# An antibody Fv on the strands and loop of a HipA domain protein

The binder covers a row of strands rich in aromatic side chains, a neighbouring polar loop and the edge of a helix. This surface belongs to a HipA N-terminal subdomain 1 domain-containing protein from an Actinomycetota bacterium, and the sequence may be just one of its domains.

Target: MAQIPIIGSEGKPILYAYLDDEGLHFQFEYYGDGENSMDYEFIHTVAPSDYASIAHRFGLNPTTEILTIIQQITDMGRGEELKTALTDKEITNEFFSWMS

Starting Fv: VH: QVQLQQSDAELVKPGASVKISCKASGYDITEYFLHWAKQKPEQGLEWIGYIFAFVGDTKYNEKFKGKATLTADKSSSTAYMQLNSLTSEDSAVYFCKRGKYGHWGQGTTLTVSS VL: DIQMTQSPASLSVSVGETVTITCRASENIDDKLAWYQQKQGKSPQLLVYAADNLADGVPSRFSGSGSGTQYSLKINSLQSEDFGSYYCQHGINPPFTFGGGTRLEIK

Structure prediction before any mutation:
Amino acid sequence: MAQIPIIGSEGKPILYAYLDDEGLHFQFEYYGDGENSMDYEFIHTVAPSDYASIAHRFGLNPTTEILTIIQQITDMGRGEELKTALTDKEITNEFFSWMS
Amino acid sequence: QVQLQQSDAELVKPGASVKISCKASGYDITEYFLHWAKQKPEQGLEWIGYIFAFVGDTKYNEKFKGKATLTADKSSSTAYMQLNSLTSEDSAVYFCKRGKYGHWGQGTTLTVSS
Amino acid sequence: DIQMTQSPASLSVSVGETVTITCRASENIDDKLAWYQQKQGKSPQLLVYAADNLADGVPSRFSGSGSGTQYSLKINSLQSEDFGSYYCQHGINPPFTFGGGTRLEIK
């Protein structure tokens, strides 16, 4: 499964994007250690009907394949902006989180 | 050195709301879960919920849904718990703590009195 | 929700004695169990995490043990500074409930 790392302001991945039959997913994983001592994951899921809104939000061509758009966003150094747009629901998405 | 500094004790009337703060220092607030707990003298400790400031995700003990609202402000390194529709049953000491087993704030005493 | 049954509720002991406090979980918590000490008027302090790991700075006279649904905190050679309240808490999934507590009094 191809995954695109979304690079944050410190040059490190902050989310991982991948595509499947249900849509475009932005995933975060945390493996518990010491004080936090729990595994944790969240996913933002963008439905195919909303892909064009991502392109429009970032001034990119909406006819371009969605993973290419995501790669362009992170290559432009706008990964934090993308994460914020998902968190604030500026891009329509479903949010799920799990822990154990 | 990690420190969680909570706001001062509150005396409030029934029906009001209160917002208790927990200012974090010595670490990045977005890297840890911040948990909240309630302690009444004769009822021990109750887990209220957590917030993960990285994304603003929260989980609540069902008992506290509608009563407590957890937020965080990354720019001030401060987490907040708002308690609504206060009654005498909300009189307690409230603690924030970093992580599931981590550092505790000093506690904030809330007294709800008519 | 997982219920944590802690015993005894209180106990009175002399310096130098060995004390065991127990917690029983209503279902398997897979060693995700912490113990805290709380002195009068203070915040709880972590003693043990993940059932049997001592937190930094905790004296070796404290030890945690157990698995599945049964867990214990043992204090060997009790010191006067050990009086206070003790709580267990599970950490497997929300809600992360606490045991009812044990008040330890020094004779």
């Amino acid at each position: 499964m191809a995954q695109i790392p979304i690079i944050g302001s410190e040059g490190k991945p902050i989310l991982y994007a991948y595509l499947d039959d249900e849509g475009l997913h932005f995933q975060f994983e945390y493996y518990g250690d010491g004080e936090n001592s729990m595994d944790y994951e969240f996913i933002h899921t963008v439905a195919p009907s909303d892909y064009a809104s991502i392109a429009h939000r970032f001034g990119l061509n909406p006819t371009t394949e969605i993973l290419t758009i995501i790669q362009q966003i992170t290559d432009m150094g706008r990964g934090e902006e993308l994460k914020t747009a998902l968190t604030d629901k500026e891009i329509t998405n479903e949010f799920f989180s799990w822990m154990s | 050195q990690v420190q969680l500094q909570q706001s001062d004790a509150e005396l409030v009337k029934p029906g009001a709301s209160v917002k208790i703060s927990c200012k974090a220092s010595g670490y990045d607030i977005t890297e840890y879960f911040l948990h909240w707990a309630k302690q009444k003298p004769e009822q021990g400790l109750e887990w209220i919920g957590y917030i993960f400031a990285f994304v603003g995700d929260t989980k609540y003990n069902e008992k506290f849904k509608g009563k407590a609202t957890l937020t965080a402000d990354k720019s001030s390194s401060t987490a907040y718990m708002q308690l609504n529709s206060l009654t005498s049953e909300d009189s307690a000491v409230y603690f924030c703590k970093r992580g599931k087993y981590g550092h505790w704030g000093q506690g904030t005493t809330l007294t709800v009195s008519s | 929700d997982i219920q944590m049954t802690q015993s005894p509720a209180s106990l009175s002991v002399s310096v130098g004695e060995t004390v065991t406090i127990t917690c029983r979980a209503s279902e398997n918590i897979d060693d995700k169990l912490a113990w805290y000490q709380q002195k009068q008027g203070k915040s709880p302090q972590l003693l043990v995490y993940a059932a049997d790991n001592l937190a930094d700075g905790v004296p070796s006279r404290f030890s945690g043990s157990g698995s599945g649904t049964q867990y214990s905190l043992k204090i060997n050679s009790l010191q006067s500074e050990d009086f206070g309240s003790y709580y267990c808490q599970h950490g497997i999934n929300p809600p992360f409930t606490f045991g009812g507590g044990t008040r330890l009094e020094i004779k």

All structures and binding changes here are computed predictions, and none is confirmed by measurement. Numbering is sequential along each chain. Binder residues are marked VH or VL, and unmarked residues are the target's.

In the starting design, the first current lead, CDR-H2 lies across the strands, VH Phe33 rests on Tyr30, Met38 and Tyr40, and CDR-L3 meets Met38 and Met99.

## VH Val55Ile + VH Asp57Glu

This mutant scores far below the current lead, and no reliable complex emerges. In the lead, VH Val55 sits against Phe42 and Phe95, while VH Asp57 hydrogen-bonds to Tyr40 and Ser97. Each substitution preserves the chemistry but adds a carbon, which may be too much for a close-fitting loop.

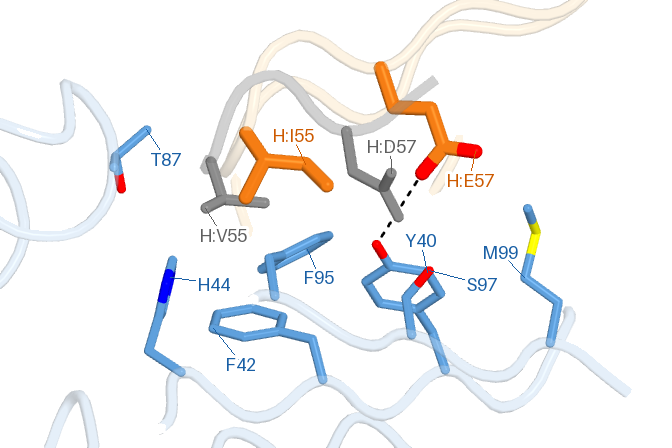
VH Val55Ile and VH Asp57Glu near Tyr40, Phe42, Phe95 and Ser97, with old side chains gray, new ones orange and target residues blue. Only one of the repeated predictions is pictured each time, with dashes for its possible hydrogen bonds; the discussion ignores those that don't recur across predictions.

## VH Phe33Leu + VH Tyr50Phe + VH Asp57Leu + VH Gly102Ser

Predicted affinity is far lower, and the placement is uncertain. Leucine cannot make the hydrogen bonds of VH Asp57 and lacks the flat face of VH Phe33. VH Tyr50, which lies on Met99, loses only a hydroxyl, and VH Gly102 has no steady contact to lose.

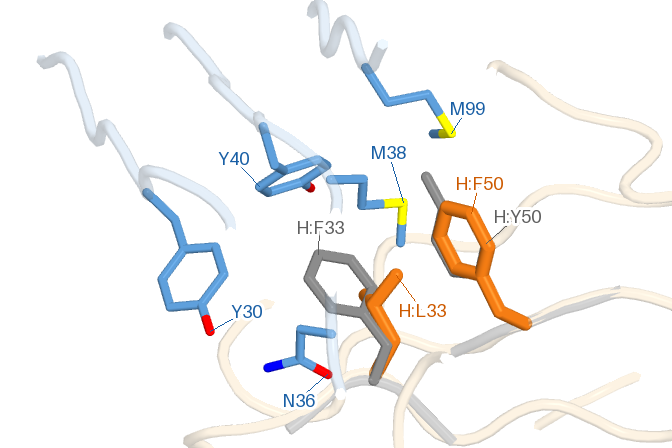
VH Phe33Leu and VH Tyr50Phe overlaid on the earlier pose, near Tyr30, Met38, Tyr40 and Met99.

## VH Tyr32Ala + VH Phe54Val

The pair scores far below the lead and finds no convincing pose. VH Phe54 normally packs among Ile14, Phe28, Phe42 and Lys83, a span probably too wide for valine. VH Tyr32 makes no lasting contact, although it could support its own loop.

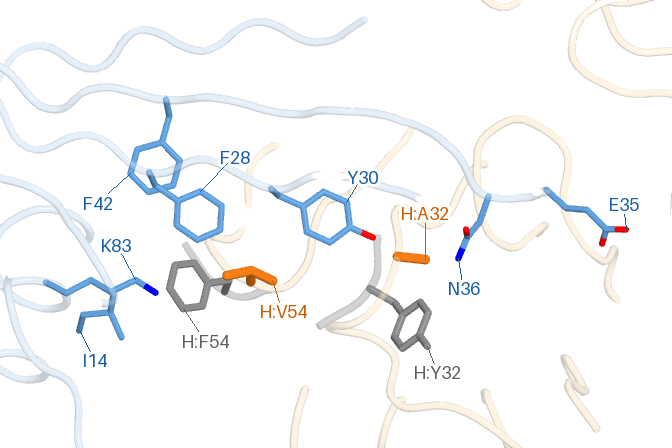
VH Phe54Val and VH Tyr32Ala near Ile14, Phe28, Phe42 and Lys83.

## VH Tyr32Asn + VH Val55Ile + VH Asp57Glu + VH Gly99Asp

Predicted affinity is again much lower, with no dependable pose. The enlarged CDR-H2 pair returns, and changing VH Tyr32 and VH Gly99, which only grazes Asn36, does not rescue it.

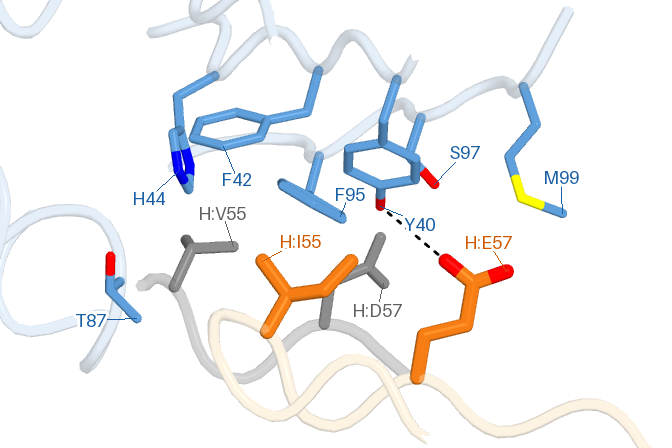
VH Val55Ile and VH Asp57Glu beside Tyr40, Phe42, Phe95 and Ser97.

## VH Tyr50Gly + VH Arg98Gly + VH Gly102Tyr + VL Phe96Leu

This mutant scores above the starting design and becomes the current lead, carrying all four substitutions forward. VH Tyr102 reaches the polar loop, packing on Asn36 and hydrogen-bonding to the backbone of Glu35 and Ser37. Nearby, VL Lys32 now meets Ser37 and VL Tyr49 meets Gly34, while VH Lys59 gains a bond to the Ser97 backbone.

The rings of VH Tyr50 and VL Phe96 had rested on Met99, and their replacements make no steady contact. VH position 98 has none before or after. Removing bulk may let the Fv settle differently, but no single substitution can take the credit.

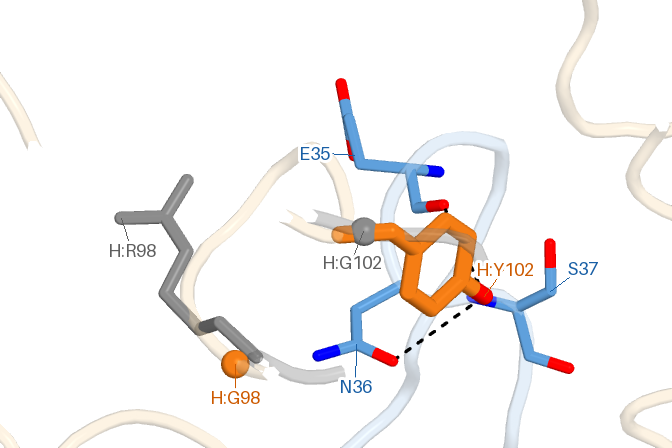
VH Gly102Tyr and VH Arg98Gly near Glu35, Asn36 and Ser37.

## VH Tyr32Leu + VH Phe54His + VH Asp57Lys + VL Asn93His

The mutant scores far below the new lead and cannot be placed reliably. Histidine brings polarity to the hydrophobic site of VH Phe54, and lysine replaces the hydrogen-bond acceptor of VH Asp57 with a long donor. Either could outweigh changes at VH Tyr32, now on Asn36, and VL Asn93, which skims Met99.

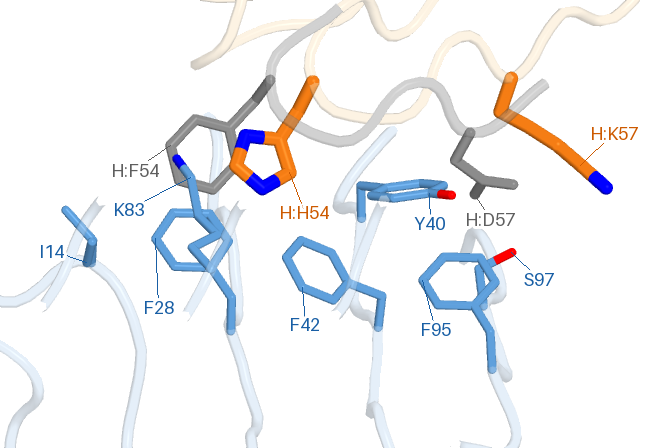
VH Phe54His and VH Asp57Lys near Phe28, Tyr40, Phe42 and Ser97.

## VL Ile92Phe + VL Leu96Phe

Predicted affinity is far lower, and the Fv adopts a different pose. VL Ile92 only brushed Met99 and Ser100, whereas VL Phe92 packs against the target's Phe96. The restored VL Phe96 reaches Tyr40 and Met99. The rings find partners, but apparently at the expense of the earlier fit.

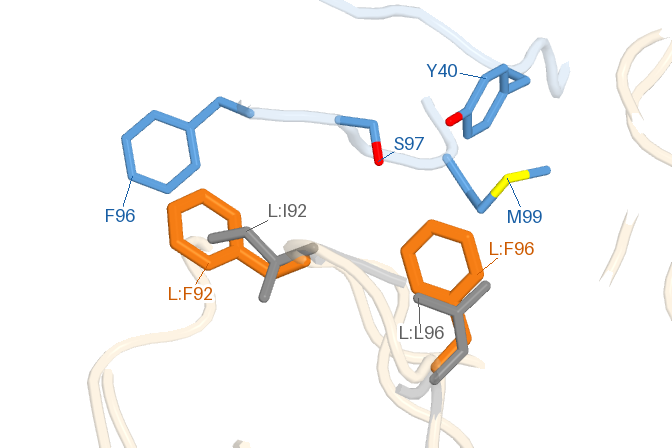
VL Leu96Phe and VL Ile92Phe near the target's Tyr40, Phe96 and Met99, with the old binder overlaid on the new pose.

## VH Glu31Gln + VH Phe33Glu + VH Phe54Leu + VH Lys100Leu

This combination scores below the lead, and the pose shifts. VH Glu33 bonds to the Met38 backbone but gives up the ring's packing on Tyr40 and Met99. VH Leu54 merely grazes Phe28 and Tyr30, losing Phe42 and Lys83. The backbone of VH Gln31 bonds to Tyr30, and VH Leu100 trades Glu35 for Asn36 and Met38. These additions seem not to repay the lost aromatic packing.

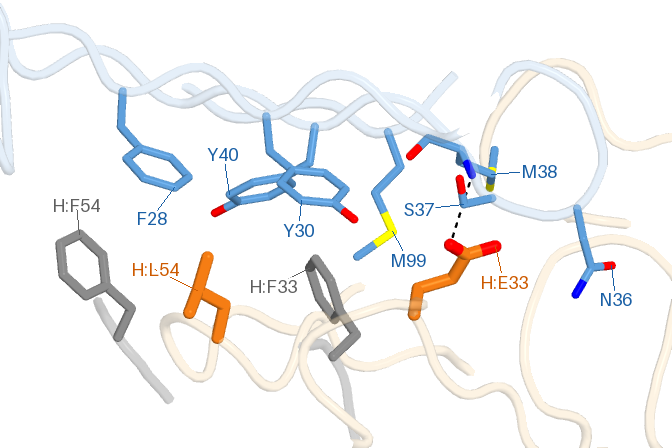
VH Phe33Glu and VH Phe54Leu near Phe28, Tyr30, Met38 and Tyr40.

## VH Phe33Ile + VH Val55Asn + VH Tyr102Ser + VL Tyr49Ser

Predicted affinity is much lower, with the pose unresolved. The mutant removes a ring from Met38, Tyr40 and Met99, and two more from the polar loop. VH Asn55 also puts an amide where valine met Phe42, Thr87 and Phe95, plausibly a poor match.

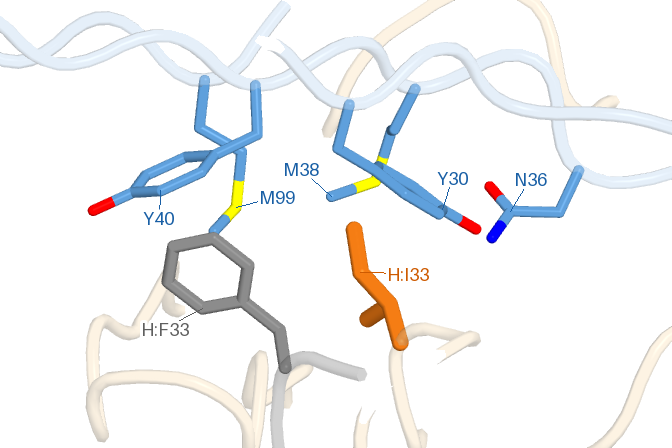
VH Phe33Ile near Met38, Tyr40 and Met99.

## VH Asp57Glu + VH Tyr102Glu

The mutant scores far below the lead. VH Glu57 still bonds to Tyr40 and Ser97, but its packing on Phe95 disappears, as does the hold of VH Lys59 on Ser97. The longer acid may disturb its neighbour. VH Glu102 keeps only a bond to Ser37 and brings negative charge to an already acidic loop.

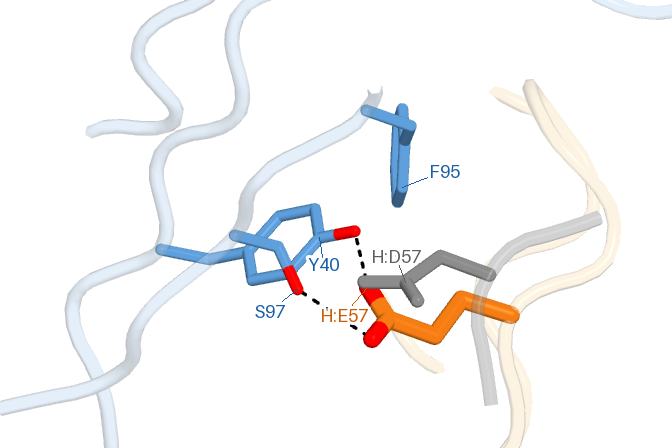
VH Asp57Glu beside Tyr40, Phe95 and Ser97.

## VH Phe33Tyr + VH Tyr102His

Despite keeping both rings, this mutant scores far below the lead. VH Tyr33 holds Tyr40 and Met99 but loses Met38. VH His102 engages Glu35 but lets go of Asn36 and Ser37. These modest contact changes do not fully explain so large a drop.

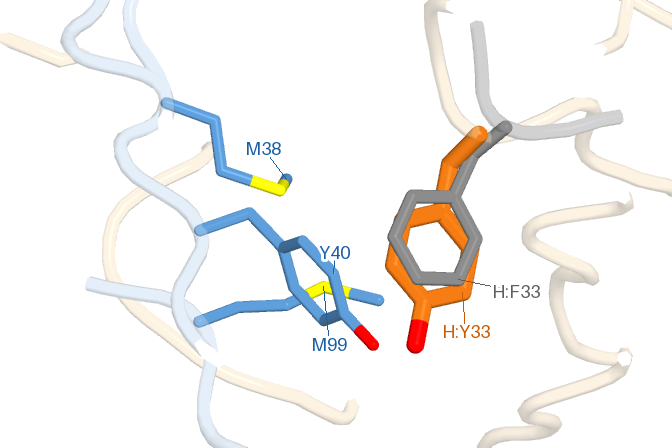
VH Phe33Tyr beside Met38, Tyr40 and Met99.

## VH Phe54Val + VH Val55Ala + VH Asp57Ser + VH Tyr101Glu

Predicted affinity is far lower, and no credible complex forms in the model. Three CDR-H2 side chains shrink together, probably leaving the aromatic strands poorly covered. VH Glu101 also places an acid where tyrosine lay against Glu35.

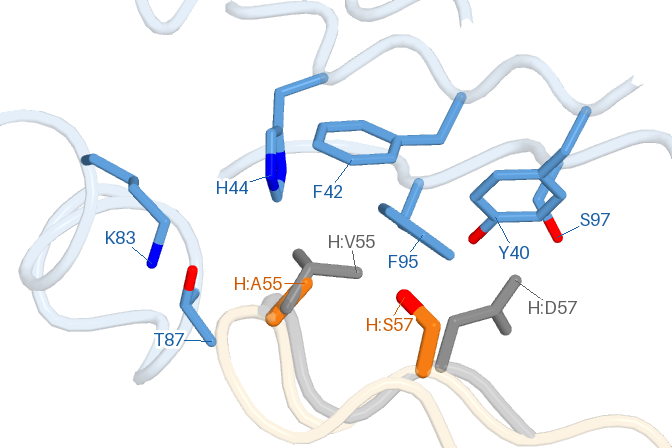
VH Asp57Ser and VH Val55Ala overlaid on the earlier pose, near Tyr40, Phe42, Phe95 and Ser97.

## VH Tyr102Gly + VL Ile92Ser

This mutant scores above the current lead and replaces it, keeping both substitutions. Back to glycine, VH position 102 surrenders its hydrogen bonds and only grazes Glu35, which also loses contact with VH Tyr101. Glu35 instead forms a salt bridge with VH Lys97 and a backbone hydrogen bond with VH Lys100, so removing the ring may give it access to better partners.

VL Ser92 touches Met99 and Ser100 as lightly as isoleucine did, and its share of the gain is unknown. The earlier VH Tyr102 is evidently dispensable in this setting.

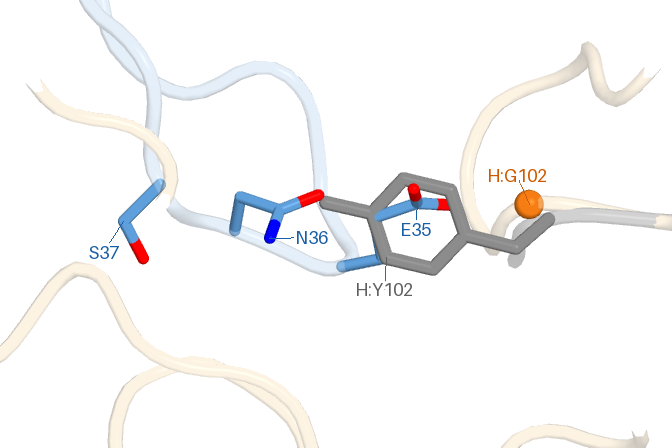
VH Tyr102Gly near Glu35, Asn36 and Ser37.

## VH Asp57Phe + VL Tyr49Lys

Predicted affinity is far lower than the new lead's. VH Phe57 packs on Tyr40 and Met99 but cannot hydrogen-bond to Tyr40 or Ser97, and VH Val55 slips off Thr87 and Phe95. VL Lys49 touches Glu35 without forming a salt bridge and loses Gly34. A new salt bridge from VH Glu31 to Lys12 appears insufficient compensation.

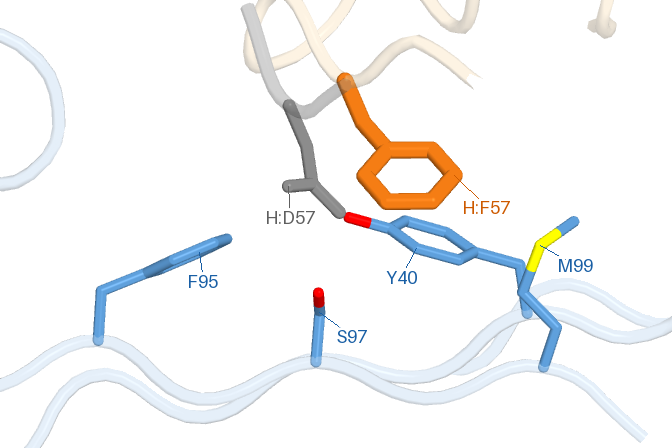
VH Asp57Phe near Tyr40, Phe95, Ser97 and Met99.

## VH Phe33Glu + VH Phe52Tyr + VH Phe54Tyr + VL Leu33Ile

The mutant scores far below the lead, without a trustworthy pose. All three VH substitutions add polarity to hydrophobic contacts, including that of VH Phe52 with Phe28 and Tyr40. Burying a charge or hydroxyl there could be costly. VL Leu33 has only glancing contact with Glu35 and Asn36.

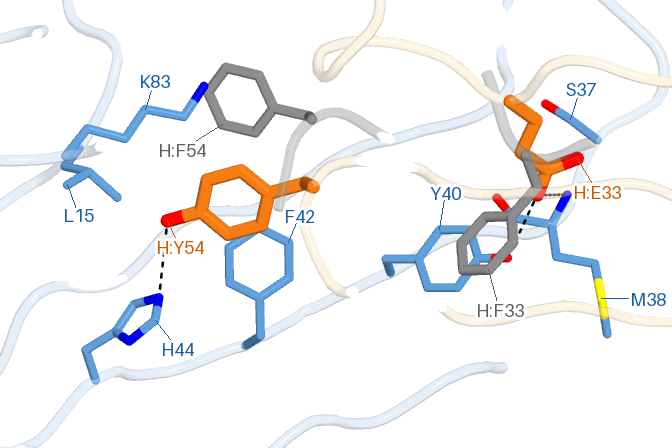
VH Phe54Tyr and VH Phe33Glu near Met38, Tyr40, Phe42 and Lys83.

## VH Phe33Leu + VH Gly99Asp

Predicted affinity is much lower, and the Fv shifts. VH Leu33 keeps Met38 and gains Tyr30 but leaves Tyr40 and Met99. VH Asp99 bonds to Tyr30 and Ser37, where glycine had no steady contact. Meanwhile VH Phe54 loses Phe28 and its bond to Lys83, suggesting that the local gains come at the cost of the CDR-H2 fit.

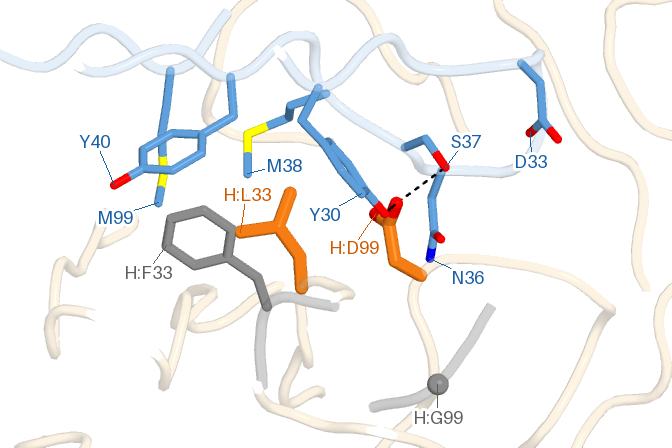
VH Phe33Leu and VH Gly99Asp near Tyr30, Ser37, Met38 and Tyr40.

## VH Asp57Ser + VL Leu33Ile + VL Tyr49Asp + VL Leu96Ile

This mutant scores far below the lead, and its position is uncertain. VH Ser57 may be too short to link Tyr40 and Ser97, and VL Asp49 could repel Glu35. The isoleucines alter side-chain branching beside the polar loop and at Met99, which VL Leu96 contacts in this lead.

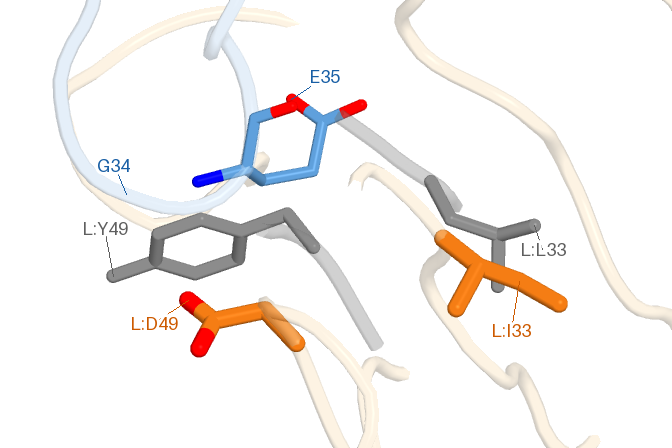
VL Tyr49Asp and VL Leu33Ile near Gly34 and Glu35.

## VH Lys59Ser + VH Gly102Glu + VL Tyr49Trp + VL Leu96Tyr

Predicted affinity is far lower, and no pose is well supported. Serine probably cannot match the reach of VH Lys59 to Ser97 and Met99. VH Glu102 sets like charge beside Glu35, while the larger VL side chains may crowd Gly34, Glu35 and Met99.

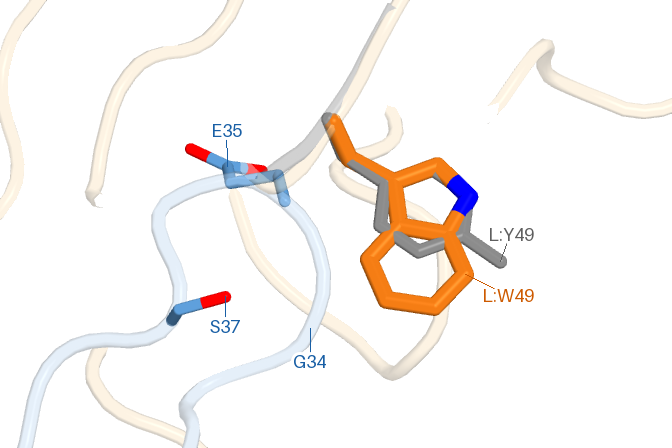
VL Tyr49Trp overlaid on the earlier pose, near Gly34, Glu35 and Ser37.

## The resulting design and the target's preferences

The best design carries VH Tyr50Gly + VH Arg98Gly + VL Ile92Ser + VL Phe96Leu. Its predicted affinity is far higher than the starting design's, and its interface is modelled with moderate confidence.

Final Fv: VH: QVQLQQSDAELVKPGASVKISCKASGYDITEYFLHWAKQKPEQGLEWIGGIFAFVGDTKYNEKFKGKATLTADKSSSTAYMQLNSLTSEDSAVYFCKGGKYGHWGQGTTLTVSS VL: DIQMTQSPASLSVSVGETVTITCRASENIDDKLAWYQQKQGKSPQLLVYAADNLADGVPSRFSGSGSGTQYSLKINSLQSEDFGSYYCQHGSNPPLTFGGGTRLEIK

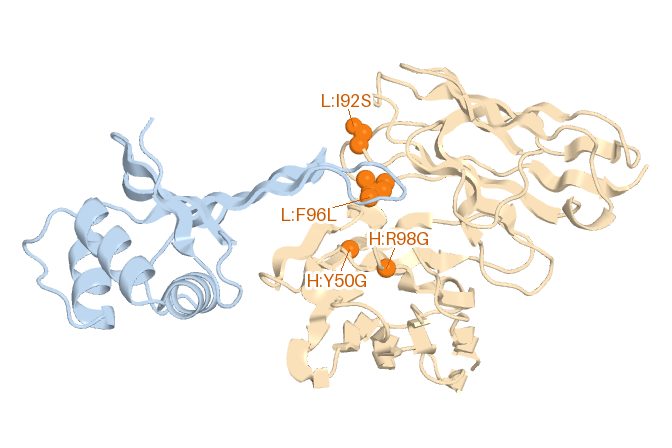
The final complex, with the target pale blue, the binder pale orange and side chains that differ from the start as orange spheres.

On the strands, the predictions favor unsubstituted aromatic rings: VH Phe33 on Met38, Tyr40 and Met99, VH Phe52 on Phe28 and Tyr40, and VH Phe54 on Phe28, Phe42 and Lys83. Compact VH Val55 fits against Phe42, Thr87 and Phe95. Beside it, the short acid VH Asp57 links Tyr40 and Ser97, and the long VH Lys59 also bonds to Ser97. Every mutant altering these positions scores below its lead, although none tests a substitution alone.

At the acidic loop, the predictions favor positive charge and room. VH Lys97 pairs with Glu35 and VL Lys32 with Asp39, VL Tyr49 covers Gly34 and Glu35, and VH position 102 stays glycine. The best design also has smaller side chains at VH positions 50 and 98 and VL positions 92 and 96. The models argue against new acids near Glu35, extra rings in CDR-L3, and new contacts gained by disturbing CDR-H2.